The binder covered a largely helical surface on a putative phage tail assembly chaperone from an uncultured Desulfobacter species. Charged and polar side chains dominated this surface, with small nonpolar patches among them.

The target sequence was: MSEKTDVTLTINGTTLKFSVGSEDQERLIDELKTDSKVAPMHNFLTRTVDQESKEGLKPFLKMPAAVMQIGEKVVESSTPAIKITVGE

The starting design, a 91-residue minibinder, was: MSKKDERFIDQLADFLIDQKEKKEGKPTSEEVKKLIKELAKEILEKVKKKDYKLDELVDEIPEKVFKGIGLDEDDADILKSGLKANIKGYN

The two are predicted to dock like this:
Amino acid sequence: MSEKTDVTLTINGTTLKFSVGSEDQERLIDELKTDSKVAPMHNFLTRTVDQESKEGLKPFLKMPAAVMQIGEKVVESSTPAIKITVGE
Amino acid sequence: MSKKDERFIDQLADFLIDQKEKKEGKPTSEEVKKLIKELAKEILEKVKKKDYKLDELVDEIPEKVFKGIGLDEDDADILKSGLKANIKGYN
């Protein structure tokens, strides 16, 4: 069973839930290109959204800027905080 | 076939496979993956002709995709938005 990180966002009063695995983020990173970002992000969101949140997500899928904003927040919220220091 | 064409075909096919697997809860056979990739190629051929209207193309394709891969009408809006996003990303 794949390990997933649960993400809950409130967007304009609507609660949307996503389940994000490391393979979902890897595919997104591999697909992101300088000239093609909305489609990979759209596909990432629709792949990771929980069934109960599908209907709430649909209106935002029509808006490329919303797709990017929501997708970036989902990635941020599913990425563990890592403290990186340069040692001696 | 150009690298841009291959990227489009692979991304669109992967999107459709993702939606099918999410619905069914099980892996997709290699034979079905091949059919979905062929569908993605057919869509690319229409996009490359530049004699299409995006909304008409997208509306027509979801019905065939639903029948061909077993998705119901509840997924129609997501499939449509995904097709639009991928086609716009090619251009």

All structures and effects on binding described here came from computer prediction, and none from a laboratory measurement.

Two binder helices formed the interface. On helix 1, Q11 and F15 lay against the target, D18 formed salt bridges with target R27 and R47, and Q19 and K22 supplied hydrogen bonds. On helix 4, I78 rested among target T46, K54 and K58, D75 paired with target K54, and S81, A85 and N86 met the stretch from target A39 to N43. Each mutant was made from the running best, initially this design, and compared with it. Mutations always refer to the binder.

The first mutant combined D to E at position 18, D to H at position 75 and I to V at position 78. What these mutations did to predicted binding was weaken it greatly. The complex could not be modelled reliably, so the cause was uncertain, although H75 gave up the charge that had paired with target K54.

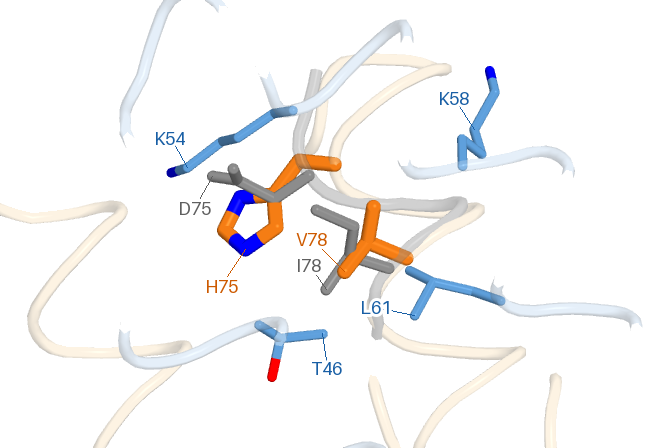
Binder I to V at position 78 and D to H at position 75, with old side chains gray, new ones orange, and target T46, K54, K58 and L61 blue. In every panel, a dashed line is a polar contact in that particular model; the description keeps to bonds found in a majority of the models.

Q to E at position 11, D to W at position 77 and I to L at position 78 made the design a far worse predicted binder. Again no dependable placement emerged. An acid at position 11 might have been repelled by target E31, which Q11 had touched.

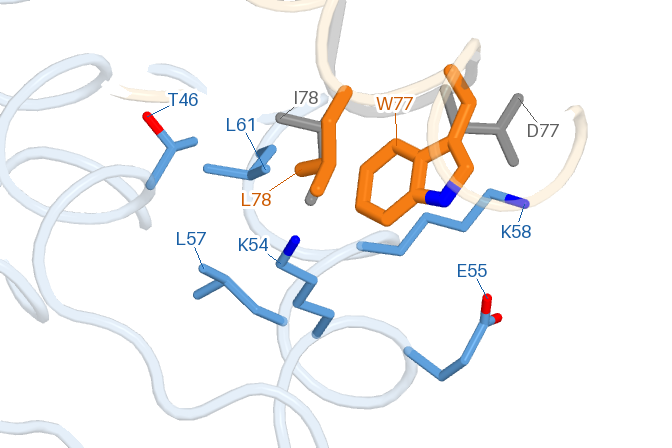
I to L at position 78 and D to W at position 77, near target T46, K54 and K58.

With D to I at position 18 and D to E at position 77, predicted binding worsened. I18 still lay against target R27 and R47 but could not form salt bridges. New ones, from E77 to target K62 and from D14 to target R27, apparently did not compensate.

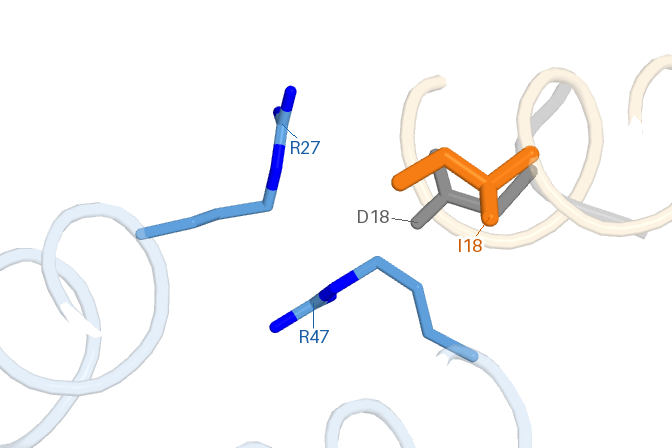
D to I at position 18, beside target R27 and R47.

Next came D to L at position 77 and I to T at position 78. Computed affinity fell steeply, and the binder's position was left uncertain. Threonine offered less nonpolar surface than isoleucine, and leucine removed a negative charge near target K58; either could have mattered.

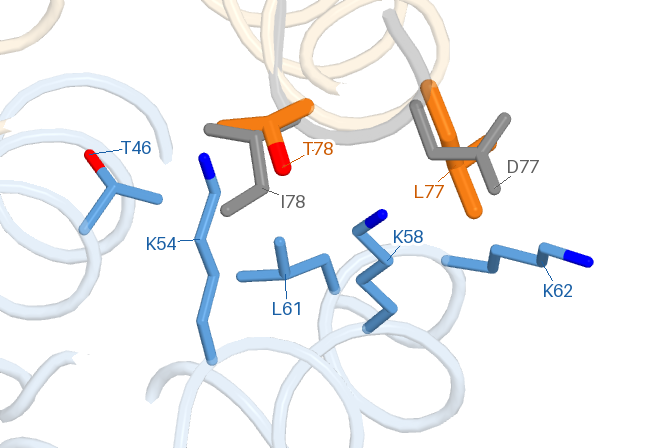
I to T at position 78 and D to L at position 77, near target T46, K54 and K58.

Q to M at position 11 and I to W at position 78 rendered the binder stickier in the model, and this mutant became the running best. M11 kept the contact with target E31 and reached A39 and P40. W78 retained its predecessor's partners and added target V49 and L61. Both thus extended onto nonpolar surface, which probably outweighed the contacts lost by F15, D77 and S81. Their separate contributions remained unknown.

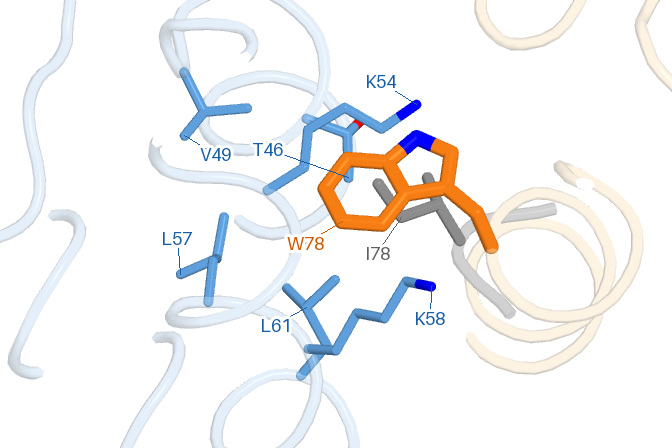
I to W at position 78, among target T46, V49, K54, K58 and L61.

What F to H at position 15, Q to Y at position 19 and G to D at position 89 did to predicted binding was weaken it. H15 touched target N43 and T46, and D89 hydrogen-bonded to target S36. However, Y19 exchanged hydrogen bonds with target T46 for one with K54, and D75 lost its salt bridge to that lysine. The new polar contacts seemed not to repay the old.

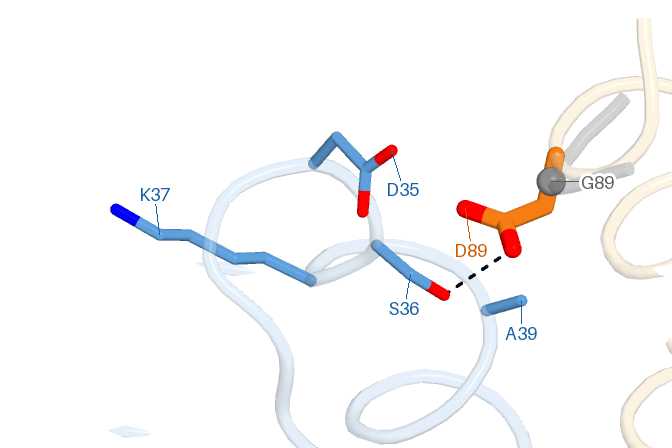
G to D at position 89, beside target S36 and A39.

R to K at position 7 with M to A at position 11 made the design bind far worse in the model. Both arginine and lysine only grazed the target. Alanine was too short to keep methionine's contacts with target E31, A39 and P40, making it the likelier cause.

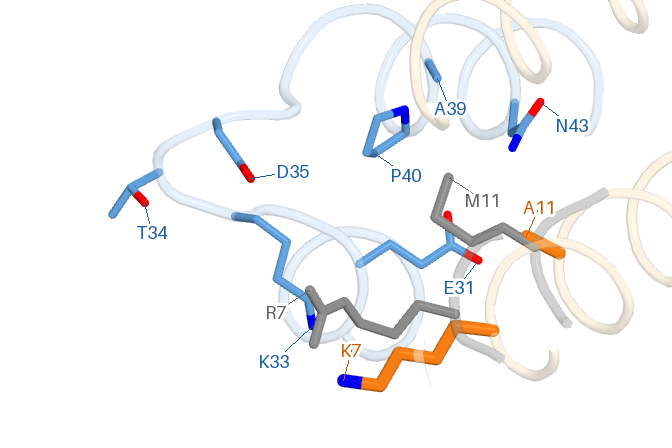
M to A at position 11 and R to K at position 7, near target E31, K33, A39 and P40.

For M to I at position 11, Q to E at position 19 and K to M at position 22, the consequence was a large drop in predicted binding. No trustworthy complex was obtained. All three original residues had touched the target, and methionine could not replace the side-chain hydrogen bonding available to lysine.

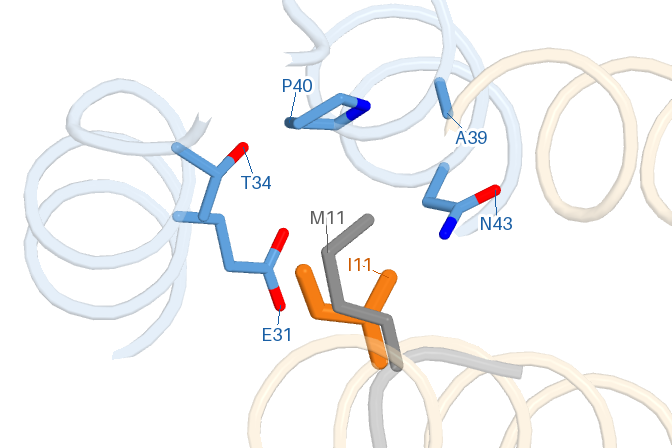
M to I at position 11, near target E31, A39 and P40.

Another mutant carried M to F at position 11 and W to D at position 78. Expected affinity was much lower, with no credible binding arrangement. A small, charged aspartate was presumably a poor substitute for a ring that had reached target V49 and L61, though F11 may have contributed.

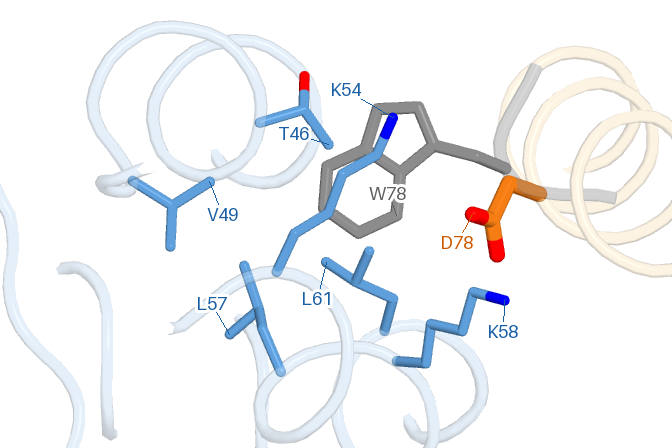
W to D at position 78, near target T46, V49, K54, K58 and L61.

M to N at position 11 and K to F at position 22 left the binder far less sticky in the prediction, which could not place it with confidence. Asparagine put a short polar group where methionine had covered a nonpolar patch, and phenylalanine could not donate K22's hydrogen bond to the backbone of target V49.

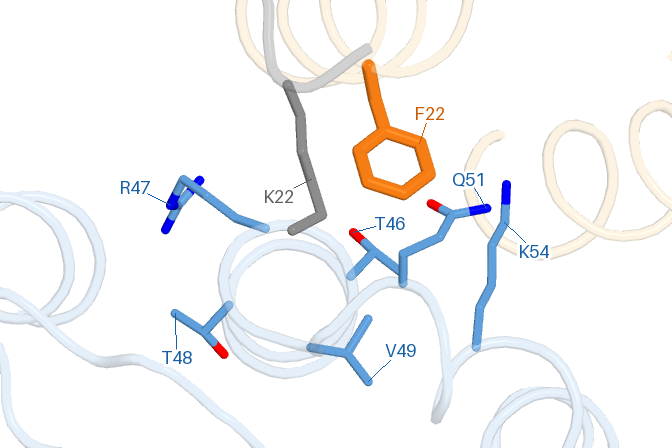
K to F at position 22, near target R47 and V49.

What S to T at position 81 and A to V at position 85 did to predicted binding was strengthen it, giving a new running best. T81 traded a hydrogen bond to target H42 for contact with L61. V85 touched target V38 and A39 as well as H42. F15 regained target H42, and D77 formed a salt bridge with target K58. The small additions of carbon plausibly filled spare room at the interface.

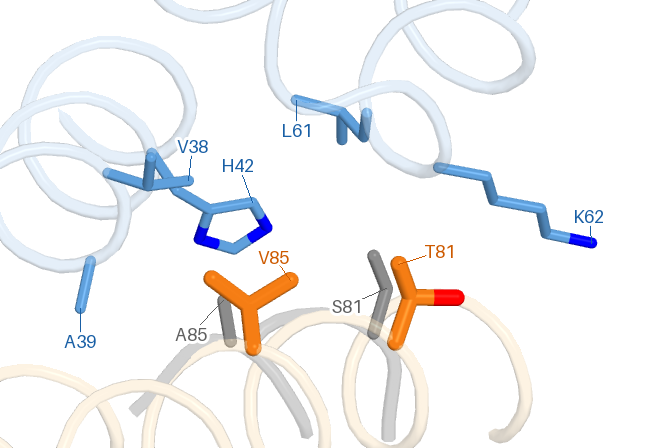
A to V at position 85 and S to T at position 81, near target V38, A39, H42 and L61.

D to T at position 18, K to Y at position 37 and W to I at position 78 made a much poorer predicted binder. T18 lost the salt bridges to target R27 and R47, I78 fell short of target V49, and D77 lost its salt bridge. Position 37, on helix 2, stayed off the interface, so suspicion fell on the other two mutations.

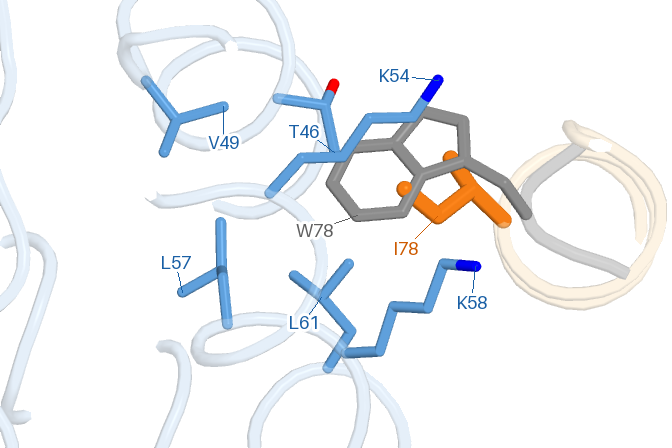
W to I at position 78, among target T46, V49, K54, K58 and L61.

With D to N at position 74 and V to I at position 85, modelled binding worsened. Neutralizing D74 relieved a like-charge approach to target E55 but removed a salt bridge with target K58. I85 found no partners beyond those of valine, and T81 lost target L61. Either the missing charge or the extra bulk could have been responsible.

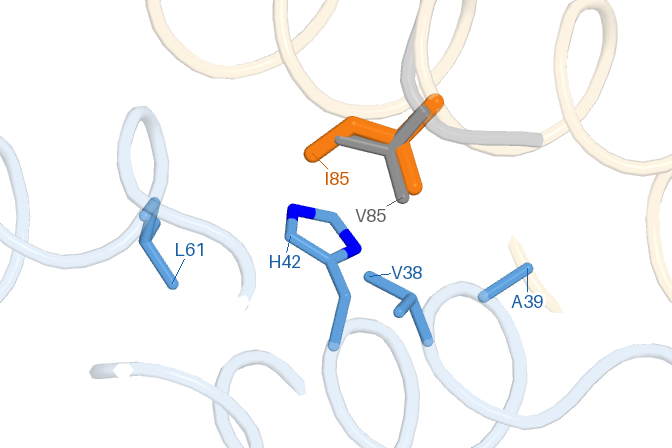
V to I at position 85, beside target V38, A39 and H42.

The next mutations were M to S at position 11, D to N at position 18 and V to Q at position 85. Predicted affinity dropped sharply, and no reliable complex formed in the model. Two nonpolar contact residues had become polar, and the charge facing the target's arginines was gone, so no single cause could be assigned.

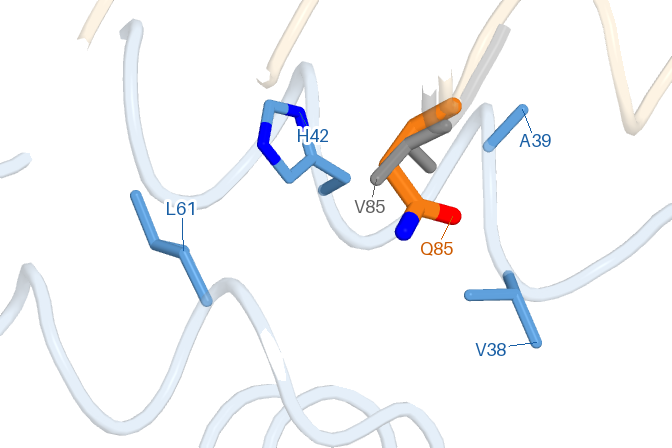
V to Q at position 85, near target V38, A39 and H42.

D to E at position 74 and W to E at position 78 rendered the binder much less sticky in the model. E74 lost the salt bridge to target K58 while remaining near the like-charged E55. E78 paired with target K54 but surrendered tryptophan's broad contact. Matching the nearby lysine's charge seemed a poor exchange for covering the surface.

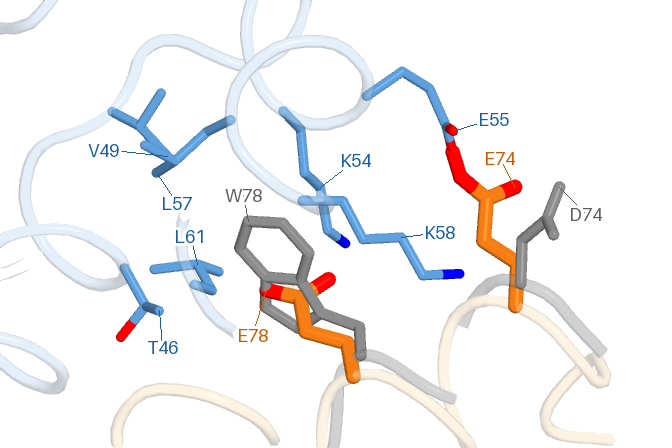
W to E at position 78 and D to E at position 74, near target K54, E55 and K58.

What W to Y at position 78 and V to R at position 85 did to predicted binding was weaken it severely. Y78 kept tryptophan's partners except target V49. R85 kept valine's and hydrogen-bonded to the backbone of target L61. These modest differences did not explain so large a fall, though placing a charge against target V38 and A39 may have been costly.

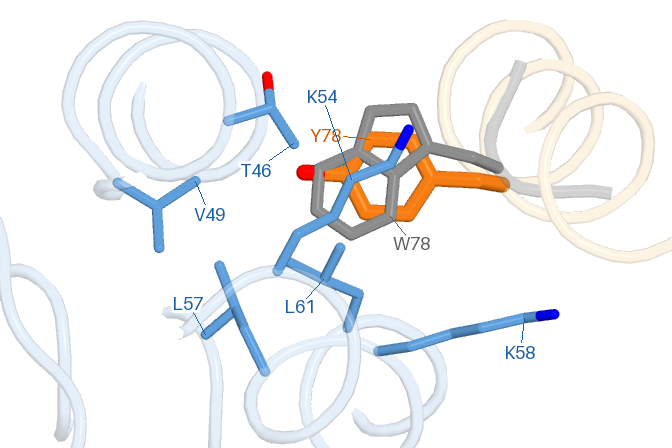
W to Y at position 78, among target T46, V49, K54, K58 and L61.

W to L at position 78 with T to W at position 81 made the design bind far worse in the prediction. L78 touched only target K54 and K58, while W81 reached target K62 and the backbone of L61. Q19 also lost its hydrogen bond to the backbone of target T46. A tryptophan one helical turn away apparently could not stand in for W78.

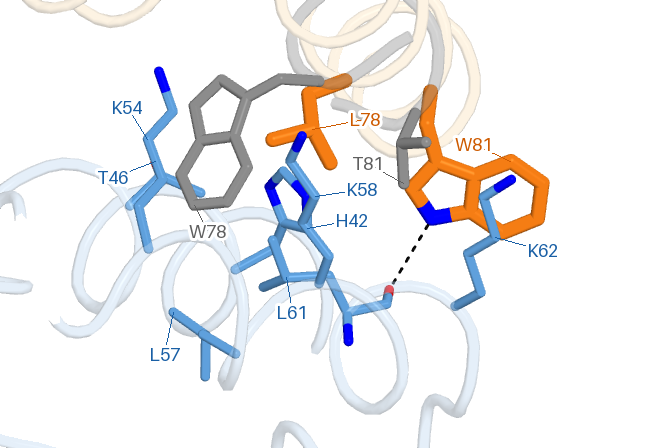
W to L at position 78 and T to W at position 81, near target T46, K58, L61 and K62.

For M to V at position 11 and D to Y at position 14, computed binding worsened greatly. Y14 removed a like charge near target E31 but scarcely met the surface. V11 touched E31 without reaching target P40, and F15 lost target H42. A new salt bridge from R7 to target D35 did not appear to offset the reduced packing.

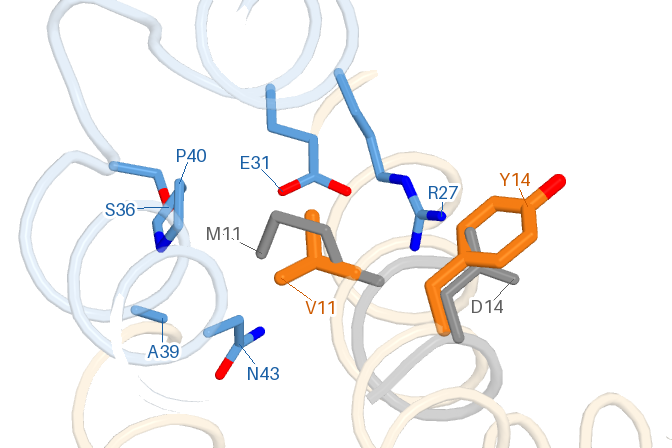
M to V at position 11 and D to Y at position 14, near target R27, E31 and P40.

A further mutant carried E to K at position 6, E to D at position 21 and L to V at position 83. Predicted affinity improved, and it became the running best. None of these positions contacted the target steadily, before or after. However, R7 gained hydrogen bonds to target S36 and to the backbones of E31 and S36, while D77 ceased to rest against target K58. The benefit was presumably indirect, and the contacts did not reveal which mutation produced it.

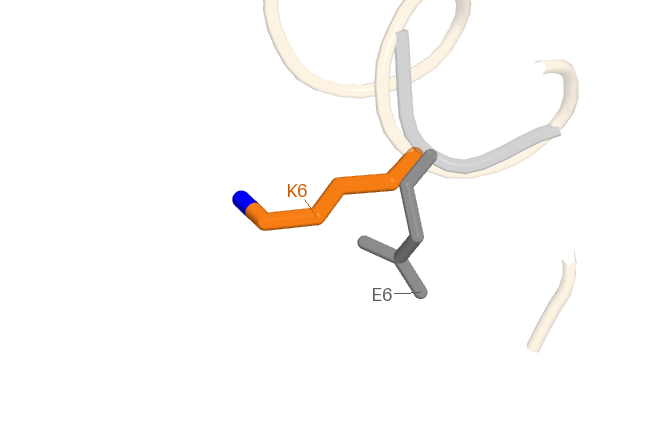
E to K at position 6, with no target residue close enough to be drawn.

That mutant was the best overall, with a confidently modelled interface and far better predicted binding than the starting design. It carried K6, M11, D21, W78, T81, V83 and V85.

The final sequence was: MSKKDKRFIDMLADFLIDQKDKKEGKPTSEEVKKLIKELAKEILEKVKKKDYKLDELVDEIPEKVFKGIGLDEDDADWLKTGVKVNIKGYN

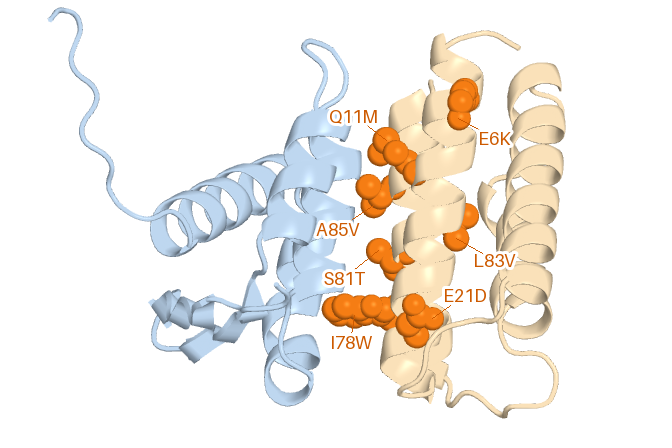
The final complex, with the target pale blue, the binder pale orange and the side chains that differ from the start as orange spheres.

Because mutations always came in groups, the preferences at individual positions remained inferences. The predictions favored nonpolar side chains of the right reach at three binder positions: a long, flexible methionine at 11 over target E31, A39 and P40; a broad tryptophan at 78 spanning target T46, V49, K54, K58 and L61; and a compact valine at 85 against target V38, A39 and H42, introduced together with threonine at 81.

Around these, the favored design kept F15 against target H42 and N43, and aspartates at 18, 74 and 75 facing the target's arginines and lysines. R7, Q19, K22 and N86 supplied hydrogen bonds. The predictions argued against short, branched or polar replacements for M11, smaller or charged replacements for W78, larger residues than valine at 85, and giving up the charge of D18.